Mutations in a nanobody designed against sulfur carrier protein ThiS

Target, ThiS from Planctomycetaceae: MAELNAQQSPGEIVVTINSQERSLPVEMNLTQLIELLKLEPRYLAIELNGQVISRKLHATTRLTEGDVLEVVTLVGGG

Starting nanobody (numbered sequentially along the chain): DVQLVESGGGLVQPGGSLRLSCAASESIADIKMLAWYRQGPGEQRELVAVIHSNGITRYADSVKGRFTISRDNAKNMVYLLMSNLRPEDTAVYYCNRLRRAPWGQGTQVTVSS

Modelled complex:
Amino acid sequence: MAELNAQQSPGEIVVTINSQERSLPVEMNLTQLIELLKLEPRYLAIELNGQVISRKLHATTRLTEGDVLEVVTLVGGG
Amino acid sequence: DVQLVESGGGLVQPGGSLRLSCAASESIADIKMLAWYRQGPGEQRELVAVIHSNGITRYADSVKGRFTISRDNAKNMVYLLMSNLRPEDTAVYYCNRLRRAPWGQGTQVTVSS
Repeated sequence: MAELNAQQSPGEIVVTINSQERSLPVEMNLTQLIELLKLEPRYLAIELNGQVISRKLHATTRLTEGDVLEVVTLVGGG
Repeated sequence: DVQLVESGGGLVQPGGSLRLSCAASESIADIKMLAWYRQGPGEQRELVAVIHSNGITRYADSVKGRFTISRDNAKNMVYLLMSNLRPEDTAVYYCNRLRRAPWGQGTQVTVSS
């Protein structure tokens, strides 16, 4: 059994974002996620595991394996 | 590694219902996320539904309102109740822990008149 694979990838987690799974780096916080997705933090809301996370908590909220996120972009100015 | 074995598939007419079962070889109580996937002919495997250990469920848009995922930790079972089935639901269905377990053989669902 010499071909241990990346299944135990210590550098990544798998989460669900808007009902689609996504691999992300470990230790990623919500601010970093918003930057990765190229979204504007002033025009979105994030629900993590059923709880809305206010914008001021994004930088201190880390993602873990199996987290369920809903990211909602607010309609408005463009 | 937890082994996951799917069953309950079959041939069903459009509008019909099926309940898929997924039996785990070990306790699932500490498994944070369990999910159903499906793979249609010539297609990539896609996520259909997820269930978190805290009870939260999420669904692909194509199945919302028609499919219900559930888990029974005491029996080490995950279920997918499929209602109002359509020909486009035809696929091999798999359960997994967000791609972290070995894939099982799956169970075939065929929706055809």

All structures and binding outcomes below are computational predictions, and none was measured.

Step 1. The starting nanobody, the first template, received histidine in place of Arg58 (CDR2) and tyrosine in place of Arg100 (CDR3). It had no reliable bound model from which to assign contacts. Computed binding went down. The variant's placement was also uncertain, leaving the decline unexplained.

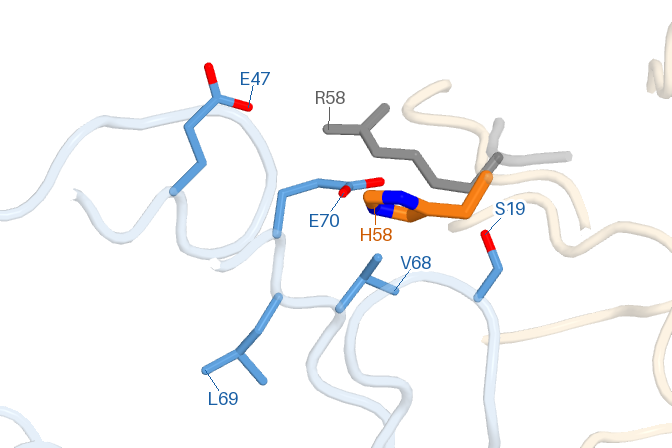
Histidine in place of Arg58 near target Glu47, Val68 and Glu70, with the old side chain gray, the new one orange and target residues blue. Throughout, dashed lines are the polar contacts of just the one model drawn; the description keeps to bonds found in a majority of the models.

Step 2. Histidine in place of Met33 (CDR1) was paired with tyrosine in place of Arg100, neither having known partners. Computed binding again went down, and no dependable complex emerged to suggest why.

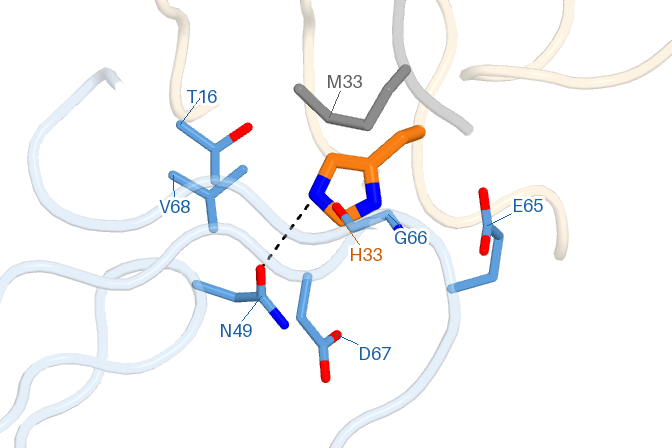
Histidine in place of Met33, with target Thr16, Gly66 and Val68.

Step 3. Arginine was put in place of Met33 and tyrosine in place of Ile56 (CDR2), whose contacts were likewise unknown. Computed binding went up sharply, and this variant became the template. Arg33 formed a salt bridge with target Glu21, hydrogen-bonded to Thr16 and rested against Gly66. Tyr56 hydrogen-bonded to target Glu47 and packed against it, Asn49, Gly50 and Val68. A long cation and a hydroxyl-bearing ring plausibly suited these acidic patches, though their contributions could not be separated.

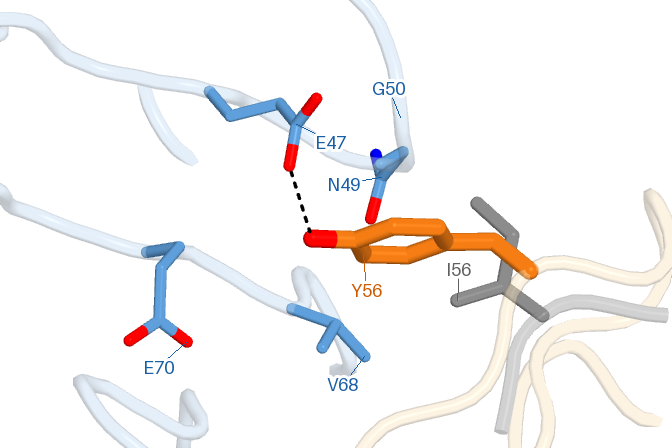
Tyrosine in place of Ile56, with target Glu47, Asn49, Gly50 and Val68.

Step 4. Lysine in place of Tyr56, which lay over target Glu47, Asn49, Gly50 and Val68, accompanied histidine in place of Tyr59 (CDR2), whose backbone hydrogen-bonded to target Ser19. Computed binding went down steeply. The nanobody could no longer be placed reliably, perhaps because a flexible lysine lacks the ring's broad packing face.

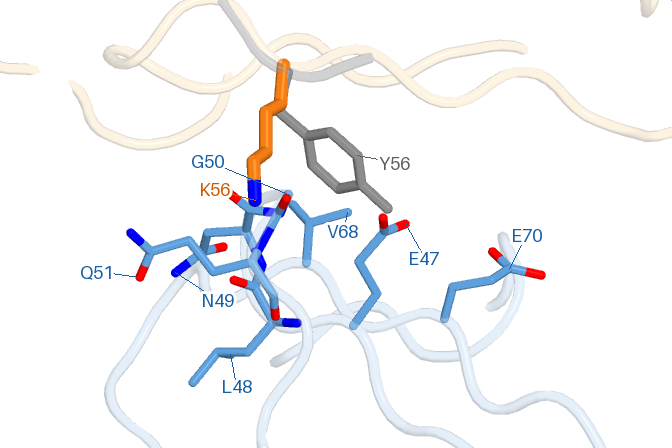
Lysine in place of Tyr56, overlaid on the template's pose, with target Glu47, Asn49 and Val68.

Step 5. The same sites took arginine in place of Tyr56 and phenylalanine in place of Tyr59. A large drop in computed binding followed, again without a dependable complex. Since position 59 kept nearly its original shape, position 56 was the likelier cause, suggesting that positive charge near target Glu47 was not enough.

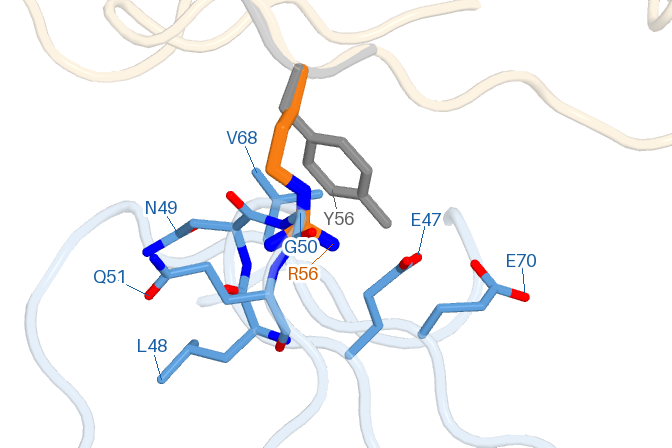
Arginine in place of Tyr56, overlaid on the template's pose, with target Glu47, Gly50 and Val68.

Step 6. Serine was introduced in place of Asp30 (CDR1) and lysine in place of Ser53 (CDR2). Neither original residue touched the target consistently. Computed binding went up, and both mutations entered the template. The new residues also lacked persistent contacts, so no direct interaction explained the gain. A more positive nanobody may have better complemented the acidic target surface.

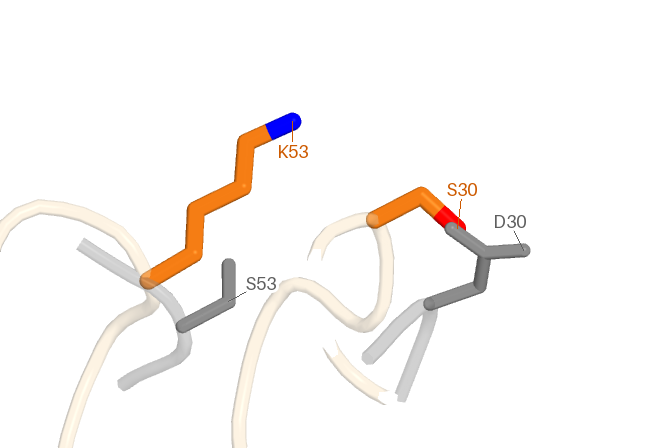
Serine in place of Asp30 and lysine in place of Ser53, with no target residue near enough to draw.

Step 7. Valine in place of Tyr56, the hydrogen-bond partner of target Glu47, was combined with lysine in place of Arg58, which formed salt bridges with target Glu47 and Glu70 and packed against Val68. Computed binding went down substantially, and the binding mode became uncertain. Both replacements were shorter and may have fallen short of these partners.

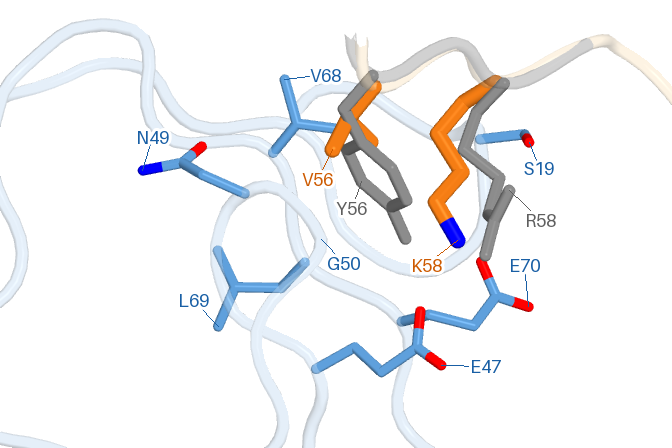
Valine in place of Tyr56 and lysine in place of Arg58, overlaid on the template's pose, with target Glu47, Val68 and Glu70.

Step 8. Lysine in place of Arg58 recurred with asparagine in place of Lys32 (CDR1). Lys32 had formed a salt bridge with target Asp67, hydrogen-bonded to Thr64 and the Glu65 backbone, and packed against Gly66. Computed binding went down markedly. Asn32 kept only the target Glu65 and Gly66 contacts, while Lys58 held Glu70 but not Glu47 or Val68. Nanobody Val50, Tyr59 and Arg99 also lost contacts. Weaker charge pairing at both mutated sites probably contributed.

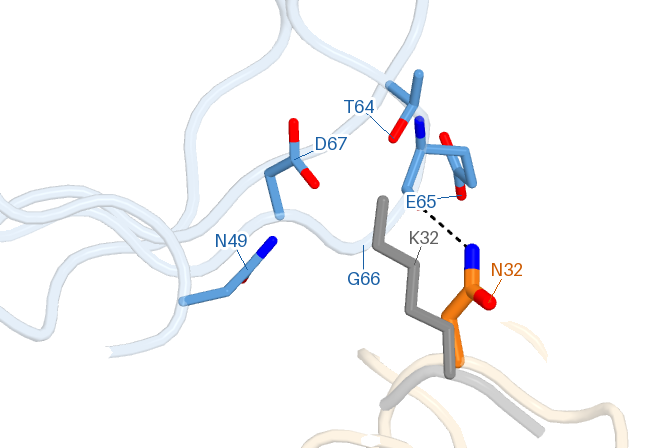
Asparagine in place of Lys32, with target Thr64, Glu65, Gly66 and Asp67.

Step 9. This step tested isoleucine in place of Tyr59, backbone-bonded to target Ser19, and proline in place of Leu98 (CDR3), which lay against target Val14 and Glu65. Computed binding went down heavily. Both new residues only grazed the target. Nanobody Arg99 lost its packing on target Glu21 and its bond to Ser23, and Arg100 its salt bridge with target Glu65, suggesting that proline distorted CDR3.

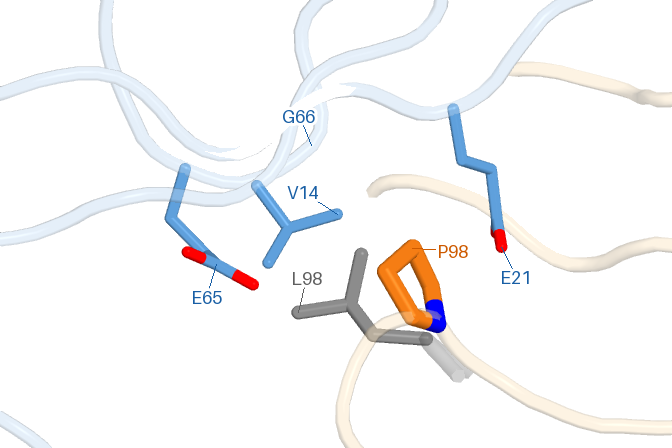
Proline in place of Leu98, with target Val14, Glu21 and Glu65.

Step 10. Asparagine in place of Arg33, the salt-bridge partner of target Glu21, came with tyrosine in place of Arg99 (CDR3), which packed against Glu21 and hydrogen-bonded to target Ser23. Computed binding went down by a wide margin. No trustworthy complex remained, plausibly because both positive charges beside Glu21 were gone.

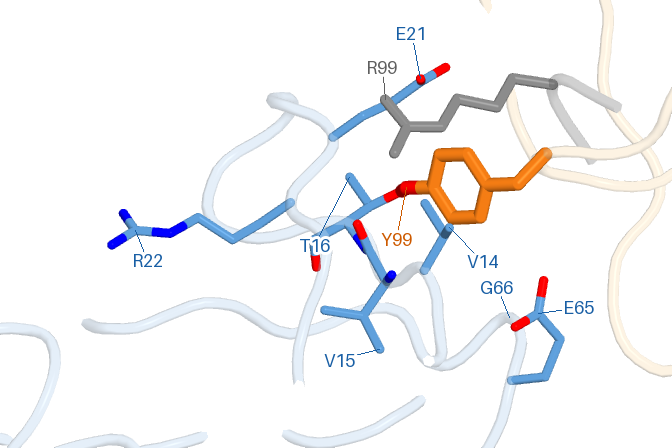
Tyrosine in place of Arg99, with target Val14, Glu21 and Arg22.

Step 11. Leucine was put in place of Val50 (CDR2), which touched target Val68, and lysine in place of Arg58, which spanned target Glu47, Val68 and Glu70. Computed binding went down. Leu50 still met Val68, but Lys58 retained only Glu70, and nanobody Tyr59 lost its bond to target Ser19. Lysine probably could not cover the same surface as arginine's wide guanidinium group.

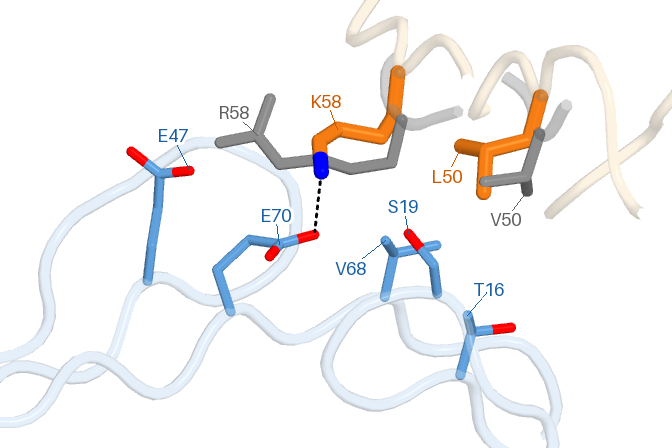
Leucine in place of Val50 and lysine in place of Arg58, with target Glu47, Val68 and Glu70.

Step 12. Phenylalanine in place of Tyr56 and tyrosine in place of Arg58 altered the residues that engaged target Glu47, Val68 and Glu70. The result was a large fall in computed binding, with no reliable placement. Aromatic bulk apparently could not make up for the combined loss of Tyr56's hydroxyl and Arg58's charge.

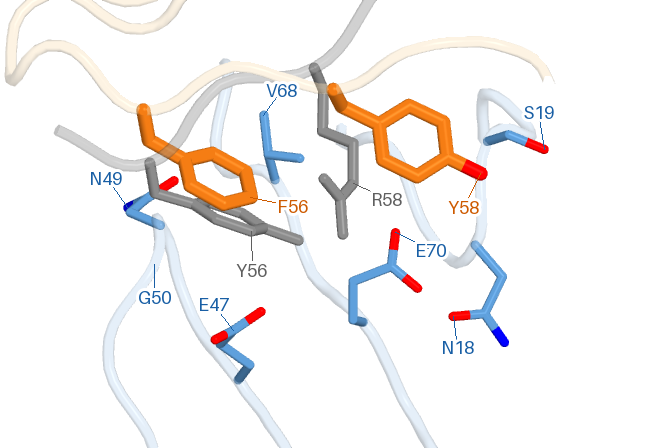
Phenylalanine in place of Tyr56 and tyrosine in place of Arg58, with target Glu47, Val68 and Glu70.

Step 13. Methionine in place of Arg33 and isoleucine in place of Tyr56 restored the starting residues where the template had bonded to target Thr16, Glu21 and Glu47. Computed binding went down sharply. Met33 packed against target Gly66 and Val68, and Ile56 against Asn49 alone. Nanobody Arg99 took up a salt bridge with Glu21, but this apparently did not offset the lost polar bonds and ring packing.

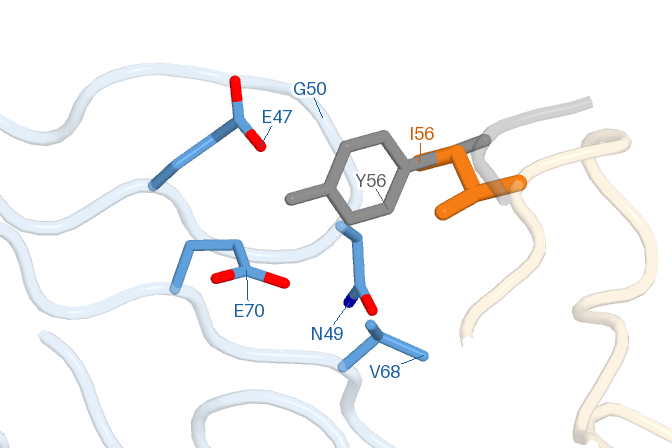
Isoleucine in place of Tyr56, with target Glu47, Asn49 and Val68.

Step 14. Methionine in place of Arg33, the partner of target Thr16, Glu21 and Gly66, was paired with leucine in place of His52 (CDR2), which rested on target Asn49. Computed binding went down. Leu52 kept Asn49 and added target Val68, but Met33 merely brushed Thr16 and Gly66. Losing Arg33 seemed the likelier cause, even though nanobody Arg99 again paired with Glu21.

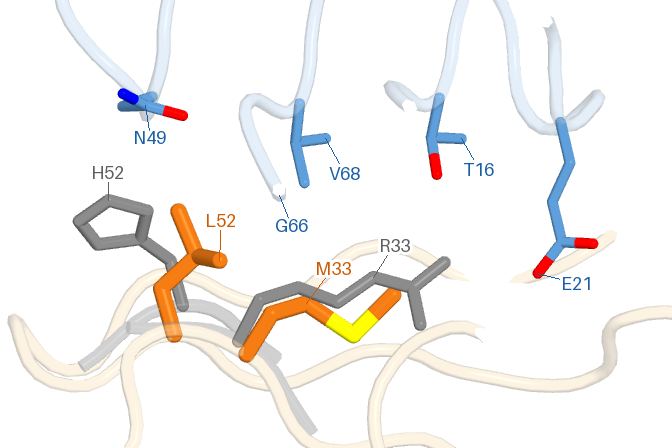
Methionine in place of Arg33 and leucine in place of His52, with target Thr16, Glu21, Asn49 and Val68.

Step 15. Leucine in place of His52, next to target Asn49, was tried with threonine in place of Leu98, which touched target Val14 and Glu65. Computed binding went up strongly, and the template adopted both mutations. Leu52 covered target Asn49 and Val68, while Thr98 kept only Val14. Nanobody Arg99 gained a hydrogen bond to the target Glu21 backbone and packing against Arg22. Leucine may have improved nonpolar packing, and the smaller threonine may have let CDR3 settle closer, but neither was tested alone.

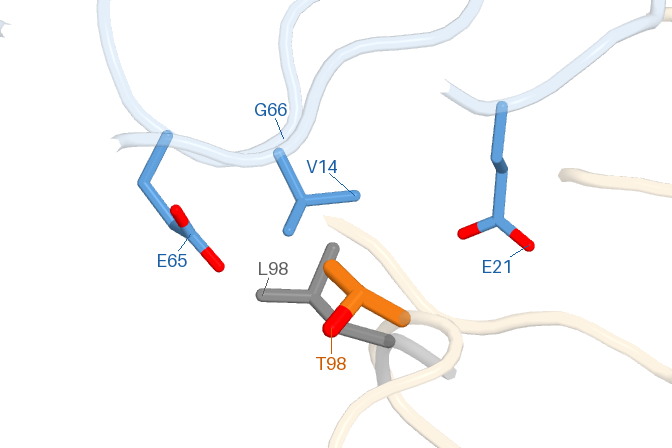
Threonine in place of Leu98, with target Val14, Glu21 and Glu65.

Step 16. Alanine was put in place of Arg58, now contacting target Val68 and Glu70, and glutamine in place of Arg99, which ran along target Glu21, Arg22 and Ser23. Computed binding went down. Ala58 scarcely reached the target. Gln99 kept a backbone hydrogen bond to Glu21 and packed against it and target Val14, but lost Arg22 and Ser23. Reduced reach and charge probably accounted for the decline.

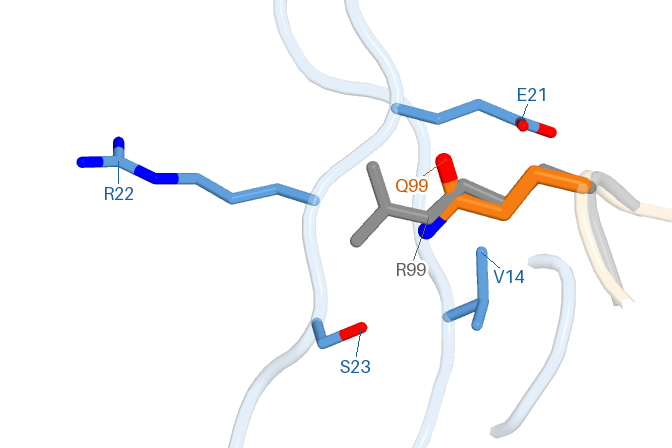
Glutamine in place of Arg99, with target Val14, Glu21, Arg22 and Ser23.

Step 17. Leucine in place of Lys32, which engaged the target loop from Thr64 to Asp67, accompanied alanine in place of Leu52, which covered target Asn49 and Val68. Computed binding went down steeply, and the complex became uncertain. Leucine cannot form lysine's polar bonds and alanine offers little packing surface, so either could have been responsible.

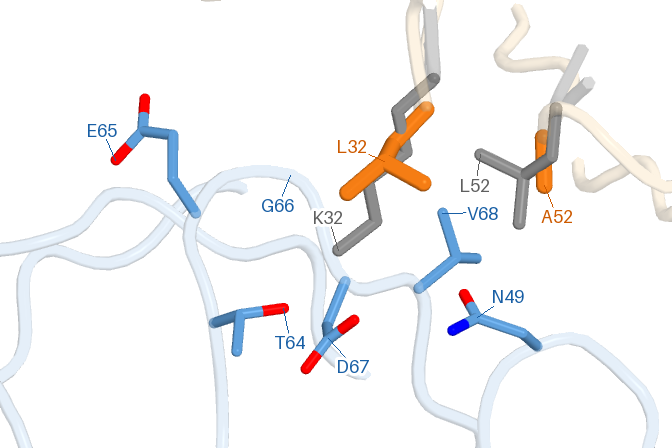
Leucine in place of Lys32 and alanine in place of Leu52, with target Asn49, Thr64, Asp67 and Val68.

Step 18. Glycine in place of Tyr56 and threonine in place of Arg58 changed the side chains lying across target Glu47, Asn49, Gly50, Val68 and Glu70. Computed binding went down greatly. Gly56 made no lasting contact, and Thr58 only grazed target Ser19. Nanobody Lys32 and Arg33 lost their packing on target Gly66 and touched other residues, suggesting that the nanobody shifted without its large CDR2 side chains.

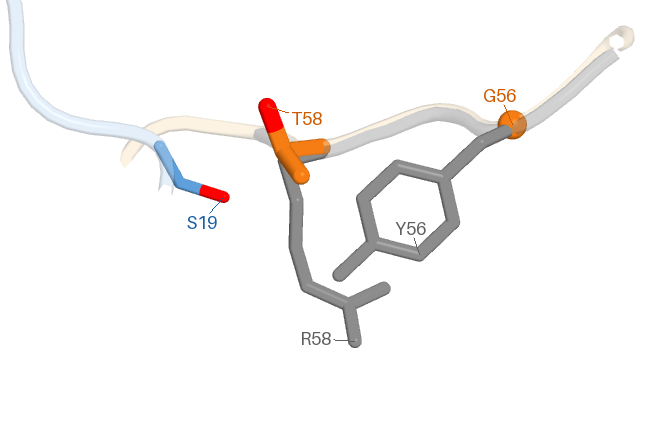
Glycine in place of Tyr56 and threonine in place of Arg58, with the template overlaid on the variant's pose and target Ser19 drawn.

The best design came from step 15 and carried Ser30, Arg33, Leu52, Lys53, Tyr56 and Thr98. Its computed binding was far above that of the start, and its interface was modelled with confidence.

Final nanobody: DVQLVESGGGLVQPGGSLRLSCAASESIASIKRLAWYRQGPGEQRELVAVILKNGYTRYADSVKGRFTISRDNAKNMVYLLMSNLRPEDTAVYYCNRTRRAPWGQGTQVTVSS

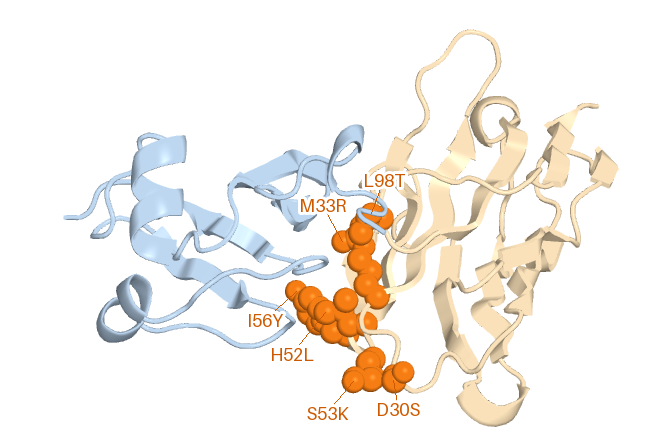
The final complex, with the target pale blue, the nanobody pale orange and side chains differing from the start as orange spheres.

The predictions favored long, positive nanobody side chains facing the target's acidic residues: Lys32 at Asp67, Arg33 at Glu21, Arg58 at Glu70 and Arg100 at Glu65, with Arg99 along Glu21 to Ser23. Around target Val68, they favored nonpolar Val50 and Leu52 beside Tyr56, whose ring supplied packing and whose hydroxyl could bond to target Glu47. A compact threonine at nanobody position 98 suited target Val14. Nanobody Tyr37, Asn54 and Tyr59 added hydrogen bonds to target Glu21, Asn49 and Ser19, respectively. The predictions disfavored variants that replaced Tyr56, removed the charge at nanobody positions 32, 33, 58 or 99, or put lysine at 58 or proline at 98. Because mutations came in pairs, each single-position preference remains an inference.